# Side-chain replacements in a minibinder against an HD domain-containing protein

The binder covers a largely helical, hydrophobic surface of an HD domain-containing protein from leotiomyceta, along with a short strand and neighbouring loops that carry charged side chains. All structures and outcomes here come from computation rather than experiment.

Target sequence: MAGRLSPGRAITLQHFPEWTYDPETLLLAALLHDIGTTDENQSSTRLSFEFKGGFISLDVLASLGADLPQREAVCETIIRHQDLGDTGSITTLTAVIHFATVLDNAGLYPELVHPETIKDVTKRYPRNGWTGCFAGVIRRECEGKPWANTTRIEGFAEMVEGNRAMQPFD

Starting binder sequence: MDWDEMLEELEKANPEFLPIIAEAAGDPDPPGVERAYFMAALAFAILKAIRRALGIDDADDFIIPLALLMRLLRRRR

A model of the two together, with the target as the first chain:
């Protein structure tokens, strides 16, 4: 039986340099991740909102001159960003967007970020009632698109409304 | 360079960036714009936290089984 790997040895950087961490790519993914949730984009498609957001991001980034590897990394990240499953593997880029999203929307893993950091970020960029706003997005998605990927998360709107970690900063 | 400086540098290098995103969003409402900036700031903080939890350098990247990552993150003090 092989010995247990240390955390650093369980982490693999193989032959995917296009998908390694890049600060610009992280910023682009963060800025674009919710573009599928706007009223126009959510209502104008039969696609699940995160799929549509990924596809919009491909087009937007192409028009800004991003090369294919970068815009695909952003697209993949956006498509996966609210997948609550725990199987498979994940890259740096997708992981940070995923955990930021589930913390912000559902209050999962609040210990990842120091409370003072949350306070400072929300002071600079107010959430303006985000919890209620996003719960509405989820309800509209499930009601208007009963096939949407969002429906795989049972009680998701209620989970968002129960976000005790972020609601004090609404 | 901190998160705010990176965003400012991106905007300076690509002045059409935010207008193009707003047009693609079809909703230039201020909450949507602030929402995007908020998530960028939060994502960068999460990156630092994950690297610390994994015991890796600020420059290091990873591909890791998600179940393993979740277990390692739950061990944080």
């Amino acid at each position: 039986m092989a010995g247990r790997l240390s955390p650093g040895r369980a982490i693999t950087l193989q032959h995917f340099p296009e998908w390694t961490y890049d600060p610009e790519t992280l910023l682009l993914a963060a800025l674009l991740h919710d573009i599928g949730t706007t009223d126009e984009n959510q209502s104008s498609t039969r696609l699940s909102f995160e799929f549509k957001g990924g596809f919009i991001s491909l087009d937007v980034l192409a028009s800004l001159g991003a090369d294919l590897p970068q815009r695909e990394a952003v697209c993949e990240t956006i498509i996966r960003h609210q997948d609550l499953g725990d199987t498979g593997s994940i890259t740096t880029l997708t992981a940070v967007i995923h955990f930021a999203t589930v913390l912000d929307n559902a209050g999962l893993y609040p210990e990842l970020v120091h409370p003072e950091t949350i306070k400072d970020v929300t002071k600079r960029y107010p959430r303006n009632g985000w919890t209620g706003c996003f719960a509405g997005v989820i309800r509209r998605e499930c009601e208007g698109k009963p096939w949407a990927n969002t429906t795989r998360i049972e009680g998701f709107a209620e989970m968002v409304e129960g976000n005790r970690a972020m609601q004090p900063f609404d | 360079m901190d998160w705010d400086e990176m965003l400012e540098e991106l905007e300076k290098a690509n002045p059409e960036f935010l207008p193009i995103i707003a047009e693609a969003a079809g909703d230039p409402d201020p909450p949507g714009v602030e929402r995007a900036y908020f998530m960028a700031a939060l994502a960068f903080a999460i990156l630092k936290a994950i690297r610390r939890a994994l015991g890796i350098d600020d420059a290091d990247d990873f591909i890791i089984p998600l179940a393993l990552l979740m277990r390692l993150l739950r061990r944080r003090r």

The binder has 77 residues in four helices and a short strand. Each mutant is made from, and compared with, the best design so far, called the baseline.

## 1. Binder position 70

Arginine in place of Met70 gives a better predicted binder. In helix 4, methionine only rests against target Asp86 and Phe99. Arginine forms a salt bridge with Asp86 and hydrogen bonds to the target's His98, Tyr109 and the backbone of Asp83 and Gly85. A long, positively charged donor appears to suit this acidic loop. The mutant becomes the baseline.

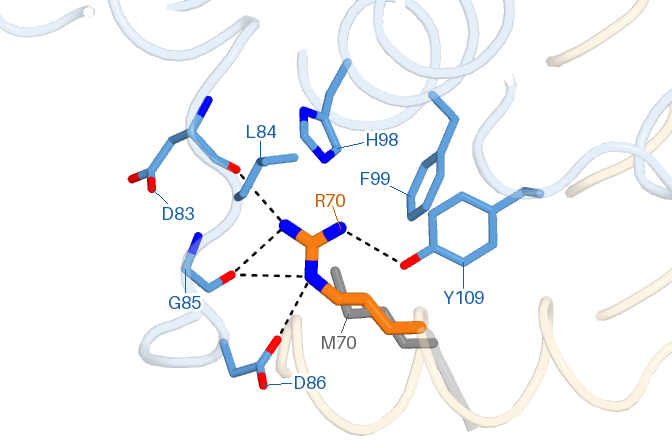
Arginine (orange) in place of Met70 (gray), with target residues in blue, including Asp83, Gly85, Asp86, His98 and Tyr109. The close-ups each come from a single predicted structure, whose polar contacts are dashed; a bond that most other predictions lack is treated as absent in the text.

## 2. Binder position 26

Alanine in place of Gly26 is expected to reduce affinity. Neither residue holds a steady target contact, although binder Leu47 loses target Leu26. The loop may need glycine's backbone freedom, but the contacts leave the cause open. Glycine stays.

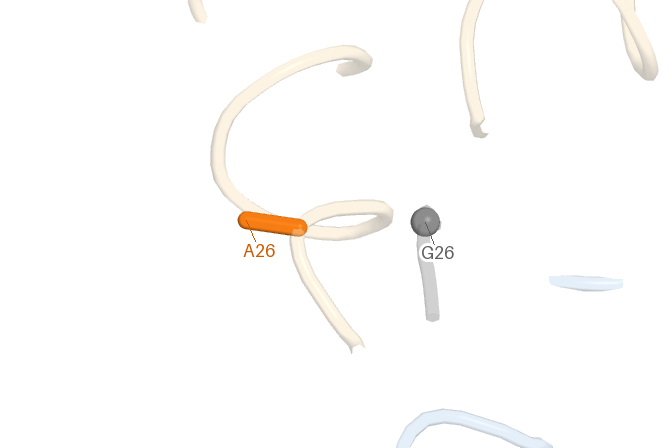
Alanine in place of Gly26, with the old binder laid onto the new pose and no target residue near enough to draw.

## 3. Binder position 57

Threonine in place of Asp57 leaves predicted affinity about the same. This loop position has no lasting contact with the target in either form, so its charge seems to matter little. Aspartate is kept.

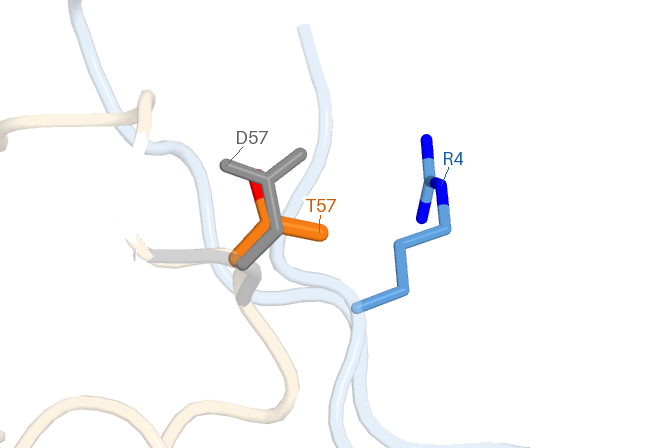
Threonine in place of Asp57, shown with target Arg4.

## 4. Binder positions 17 and 55

Leucine in place of Phe17, with arginine in place of Gly55, yields a predicted gain. In helix 2, phenylalanine packs against target Leu28 and Leu64, which leucine only grazes. Arg55 brushes target Leu5 from a loop where glycine had no steady partner. These faint contacts do not explain the result, and neither replacement can be credited alone. Both enter the baseline.

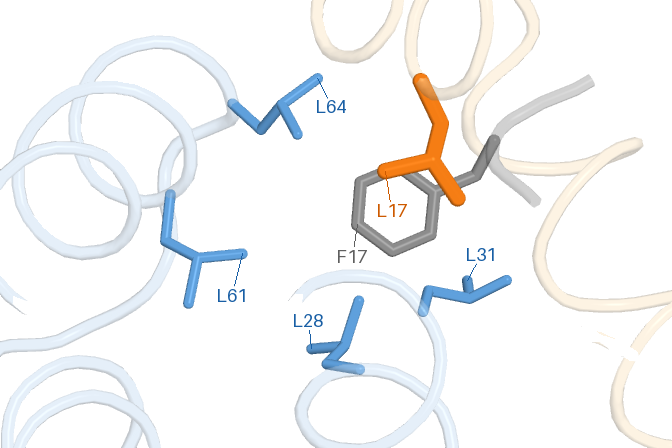
Leucine in place of Phe17, with target Leu28, Leu31, Leu61 and Leu64.

## 5. Binder position 62

Glutamate in place of Phe62 makes a poorer predicted binder. Just before the binder's strand, the ring lies against target Thr91, Thr92 and Ala95. Glutamate keeps a backbone hydrogen bond with Thr92 but gives up this packing, probably because a charged group is a poor cover for the patch. The baseline stands.

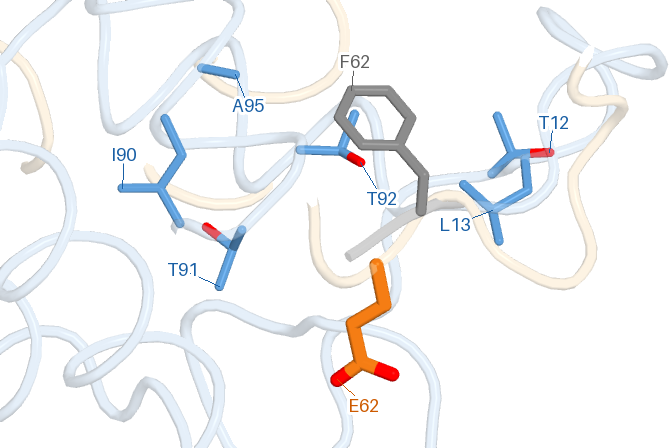
Glutamate in place of Phe62, near target Thr91, Thr92 and Ala95.

## 6. Binder positions 42 and 50

Glycine in place of both Leu42 and Ile50 brings a large predicted loss. From helix 3, Leu42 touches target Ala100, and Ile50 touches target Ala95 and Val96. The glycines hold none of these contacts. They likely leave cavities and loosen the helix, though their separate shares are unknown. Neither is kept.

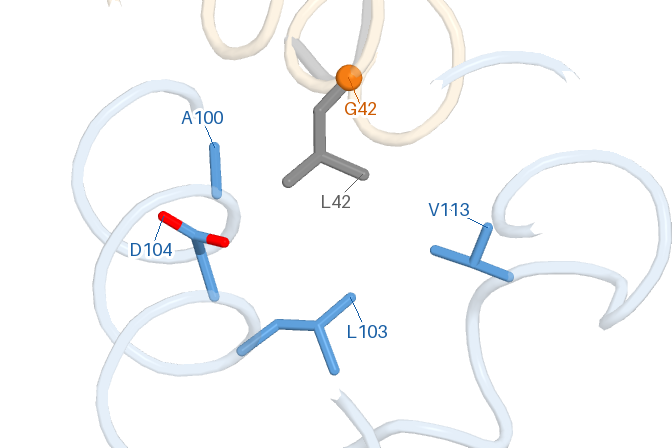
Glycine in place of Leu42, with target Ala100, Leu103, Asp104 and Val113.

## 7. Binder position 73

With isoleucine in place of Leu73, predicted affinity is essentially unchanged. Both isomers reach from helix 4 to target Phe99, Tyr109 and Leu112, and isoleucine also meets Glu111. Either hydrophobic shape seems to fit, and leucine remains.

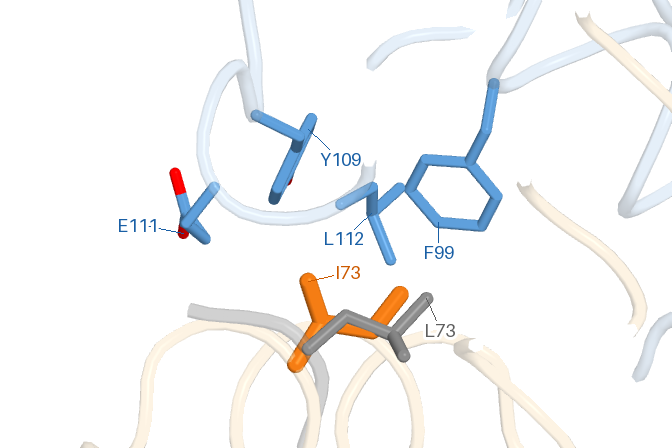
Isoleucine in place of Leu73, beside target Phe99, Tyr109, Glu111 and Leu112.

## 8. Binder position 24

Methionine in place of Ala24 is a comparable predicted binder. This helix 2 position trades a backbone hydrogen bond to target Asn41 for packing against target Ile35, while binder Ala25 loses its bond to target Thr38. The new packing may offset those losses. Alanine stays.

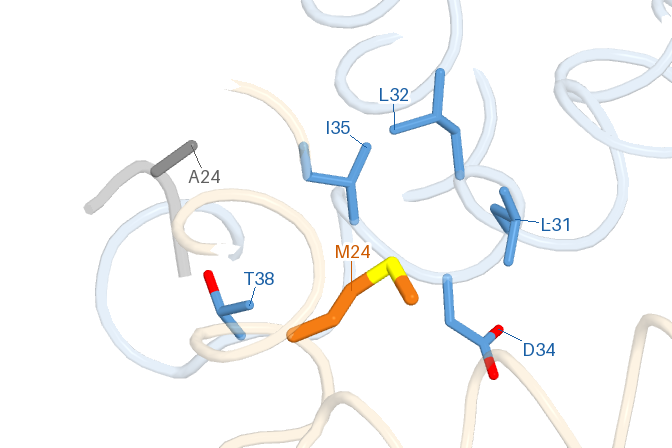
Methionine in place of Ala24, with the old binder laid onto the new pose, near target Leu31, Ile35 and Thr38.

## 9. Binder position 43

Valine in place of Ala43 produces no clear predicted change. It keeps alanine's contact from helix 3 to target Leu26 and adds target Val96 and Ile97. There seems to be room for a slightly larger side chain, but no reward for it. The baseline is retained.

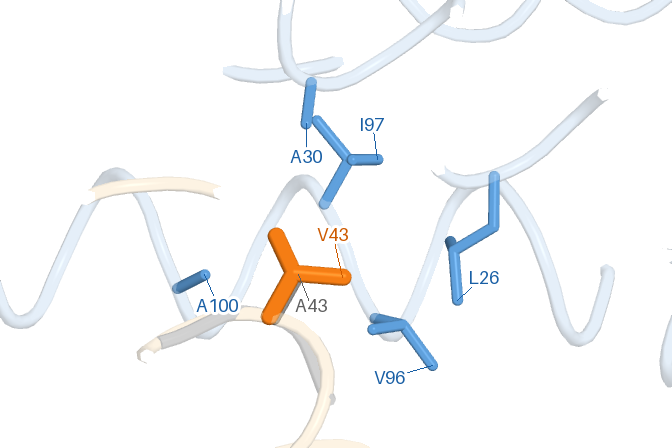
Valine in place of Ala43, among target Leu26, Val96 and Ile97.

## 10. Binder position 62

Glutamine in place of Phe62 is expected to reduce affinity. It preserves the backbone hydrogen bonds to target Thr92 and touches target Leu13, but no longer packs against Thr91, Thr92 or Ala95. Since neutral glutamine and charged glutamate both fall short, loss of the ring is a likelier cause than charge alone. Phenylalanine is kept.

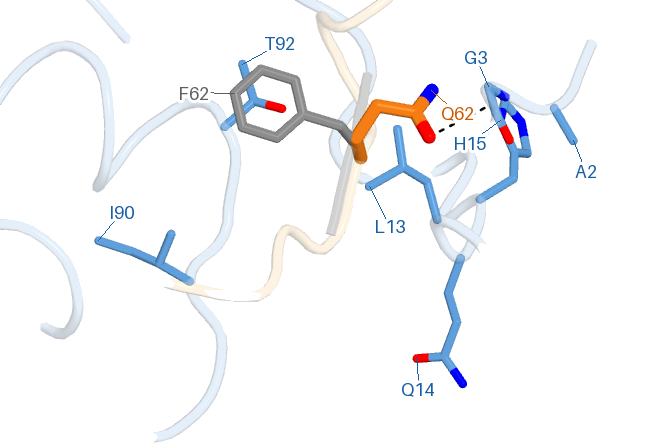
Glutamine in place of Phe62, with target Leu13, Ile90 and Thr92.

## 11. Binder position 67

Histidine in place of Ala67 has little effect on predicted binding. At this helix 4 position, both residues touch target Asp86 and bond to it backbone to backbone, an interaction that needs no particular side chain. The mutant is set aside.

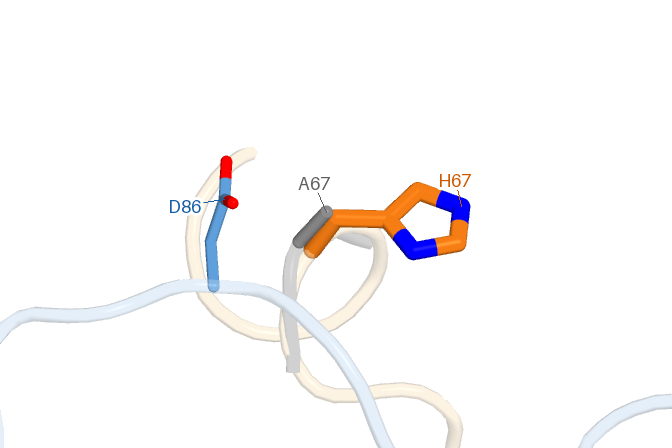
Histidine in place of Ala67, next to target Asp86.

## 12. Binder position 68

Predicted affinity holds level with isoleucine in place of Leu68. Leucine reaches from helix 4 to target Ala10, whereas isoleucine finds no steady partner, suggesting that this contact contributes little. Leucine stays.

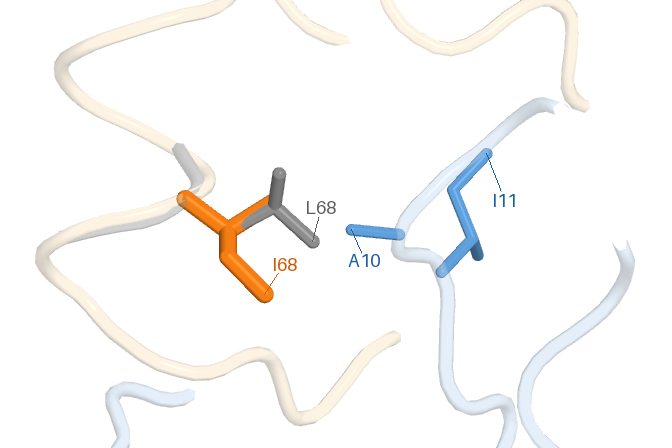
Isoleucine in place of Leu68, with target Ala10 and Ile11.

## 13. Binder position 44

Isoleucine in place of Phe44 is expected to enhance affinity. The helix 3 phenylalanine spans target Pro23, Leu26 and Leu27, while isoleucine keeps only Leu26. Binder Met1 and Trp3 now meet Pro23, and Trp3 also reaches Leu26, so the smaller residue may let helix 1 settle in. Those contacts also appear in mutant 7 without benefit, making this explanation tentative. The mutant becomes the baseline.

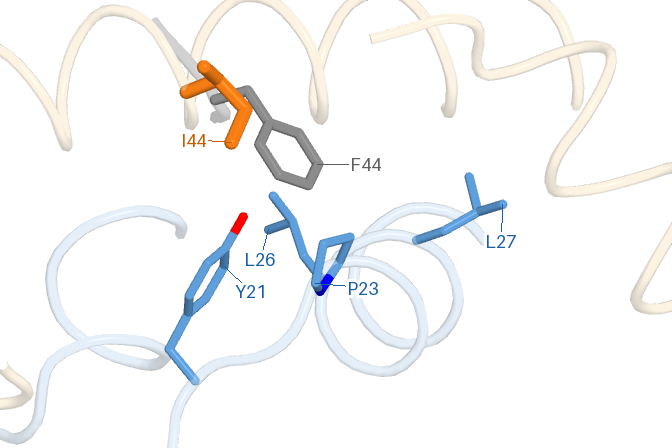
Isoleucine in place of Phe44, with target Tyr21, Pro23, Leu26 and Leu27.

## 14. Binder positions 39 and 66

Glutamine in place of Met39, together with arginine in place of Leu66, gives a predicted loss. In helix 3, Gln39 hydrogen bonds to target His33 and Asp104 but drops methionine's packing against Ala100 and Thr101. In helix 4, Arg66 keeps leucine's contacts with target Gly88 and Ile90, adds a salt bridge with Asp83, and comes near the like charge of Arg80. It also bonds to the Asp83 backbone, which binder Arg70 releases.

Lost packing, repulsion or competition between the binder's arginines could each outweigh the new bonds. Neither replacement is carried forward.

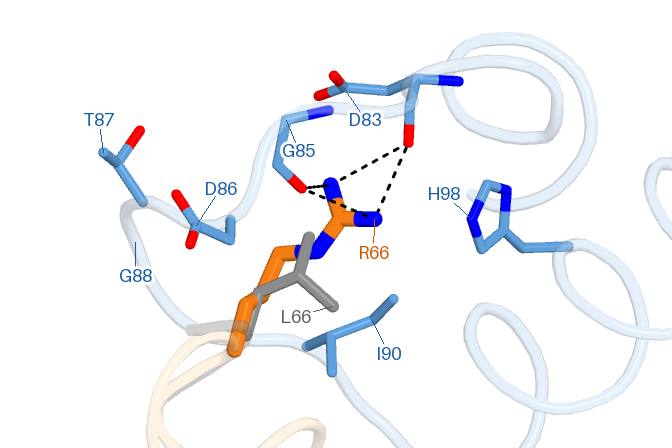
Arginine in place of Leu66, with target Asp83, Gly85, Gly88, Ile90 and His98.

## 15. Binder positions 4 and 47

The mutant with glutamine in place of Asp4 and isoleucine in place of Leu47 is a poorer predicted binder. In helix 1, neutral glutamine cannot keep aspartate's salt bridge with target Arg124. In helix 3, isoleucine retains target Val96 but exchanges Tyr21 for Thr92. Either change could be responsible, and the baseline stands.

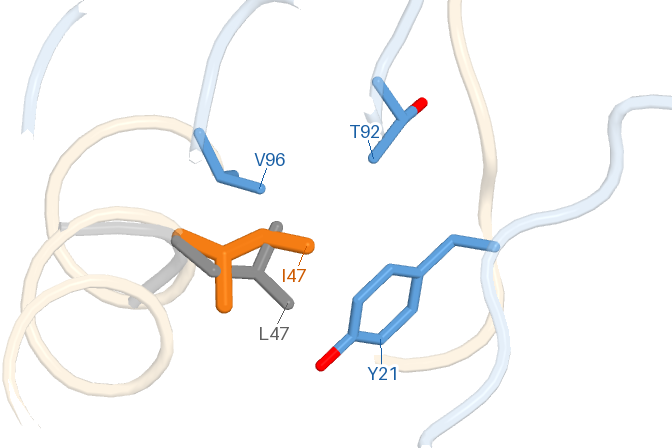
Isoleucine in place of Leu47, with target Tyr21, Thr92 and Val96.

## 16. Binder position 24

Leucine in place of Ala24 is expected to reduce affinity sharply. Like methionine, it gains target Ile35 and loses the bond to Asn41, so that exchange alone cannot explain the drop. Binder Met1 and Trp3 also leave target Pro23. Branched leucine may fit less easily than flexible methionine, although the two were tried on different baselines. Alanine is retained.

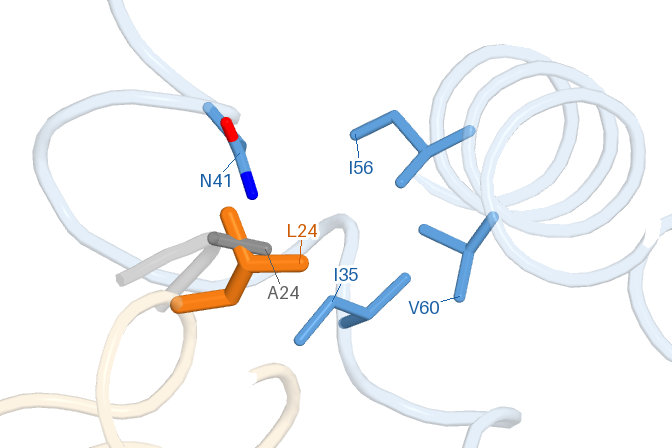
Leucine in place of Ala24, with the old binder laid onto the new pose, near target Ile35, Asn41, Ile56 and Val60.

## 17. Binder positions 17 and 26

Valine in place of Leu17, combined with alanine in place of Gly26, gives a much poorer predicted binder. Valine packs against target Leu64, which leucine only skims, and position 26 grazes target Glu40 in both forms. These contacts do not account for the drop. Alanine was unfavorable alone in mutant 2 and probably contributes, while valine's share is unknown. Neither is kept.

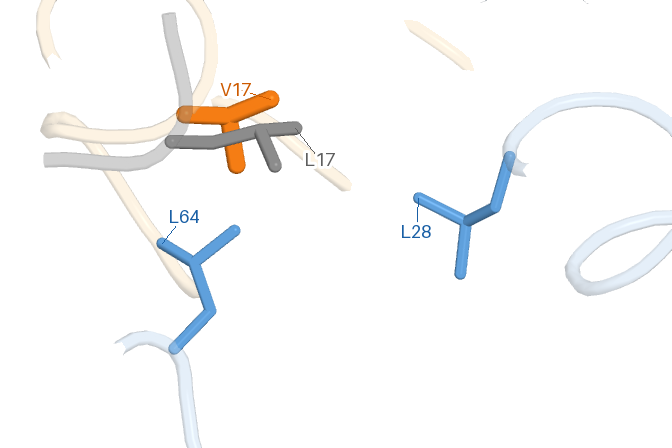
Valine in place of Leu17, with target Leu28 and Leu64.

## The final design

Mutant 13 is the best overall, carrying Leu17, Ile44, Arg55 and Arg70. It is a far better predicted binder than the starting design, and its interface is modelled with confidence.

Final binder sequence: MDWDEMLEELEKANPELLPIIAEAAGDPDPPGVERAYFMAALAIAILKAIRRALRIDDADDFIIPLALLRRLLRRRR

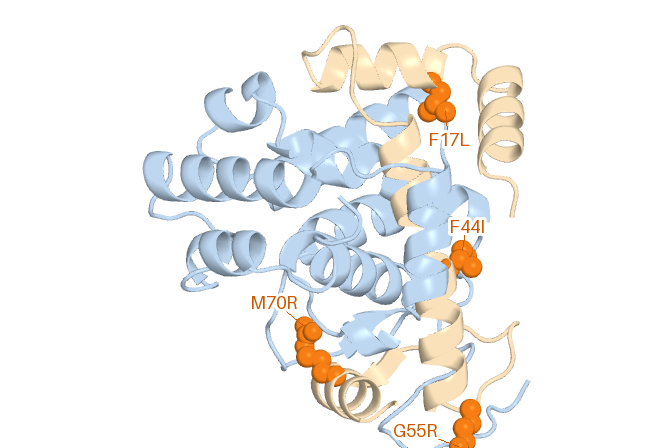
The final complex, with the target pale blue, the binder pale orange and side chains that differ from the start as orange spheres.

## What the target wants from a binder

The predictions favor a hydrophobic helix 3, with binder Phe38, Met39, Leu42, Ile46 and Leu47 covering the surface around target Val96, Ala100 and Val121. At binder position 44, isoleucine is preferred to phenylalanine. Binder Phe62 supplies a ring against target Thr91, Thr92 and Ala95, while the adjoining strand bonds to the target backbone at Thr12 and Ile90.

The clearest polar preference is for binder Arg70 at the target's Asp83 to Asp86 loop. Binder Asp4, paired with target Arg124, also seems worth keeping, though it was never changed alone. Binder positions 43, 57, 67, 68 and 73 tolerate the replacements tried, without predicted gain.

The predictions disfavor glutamate or glutamine at binder position 62, leucine at 24 and alanine at 26. They also disfavor paired glycines at 42 and 50, glutamine at 39 combined with arginine at 66, and glutamine at 4 combined with isoleucine at 47. On this surface, extra contacts alone do not reliably improve predicted affinity.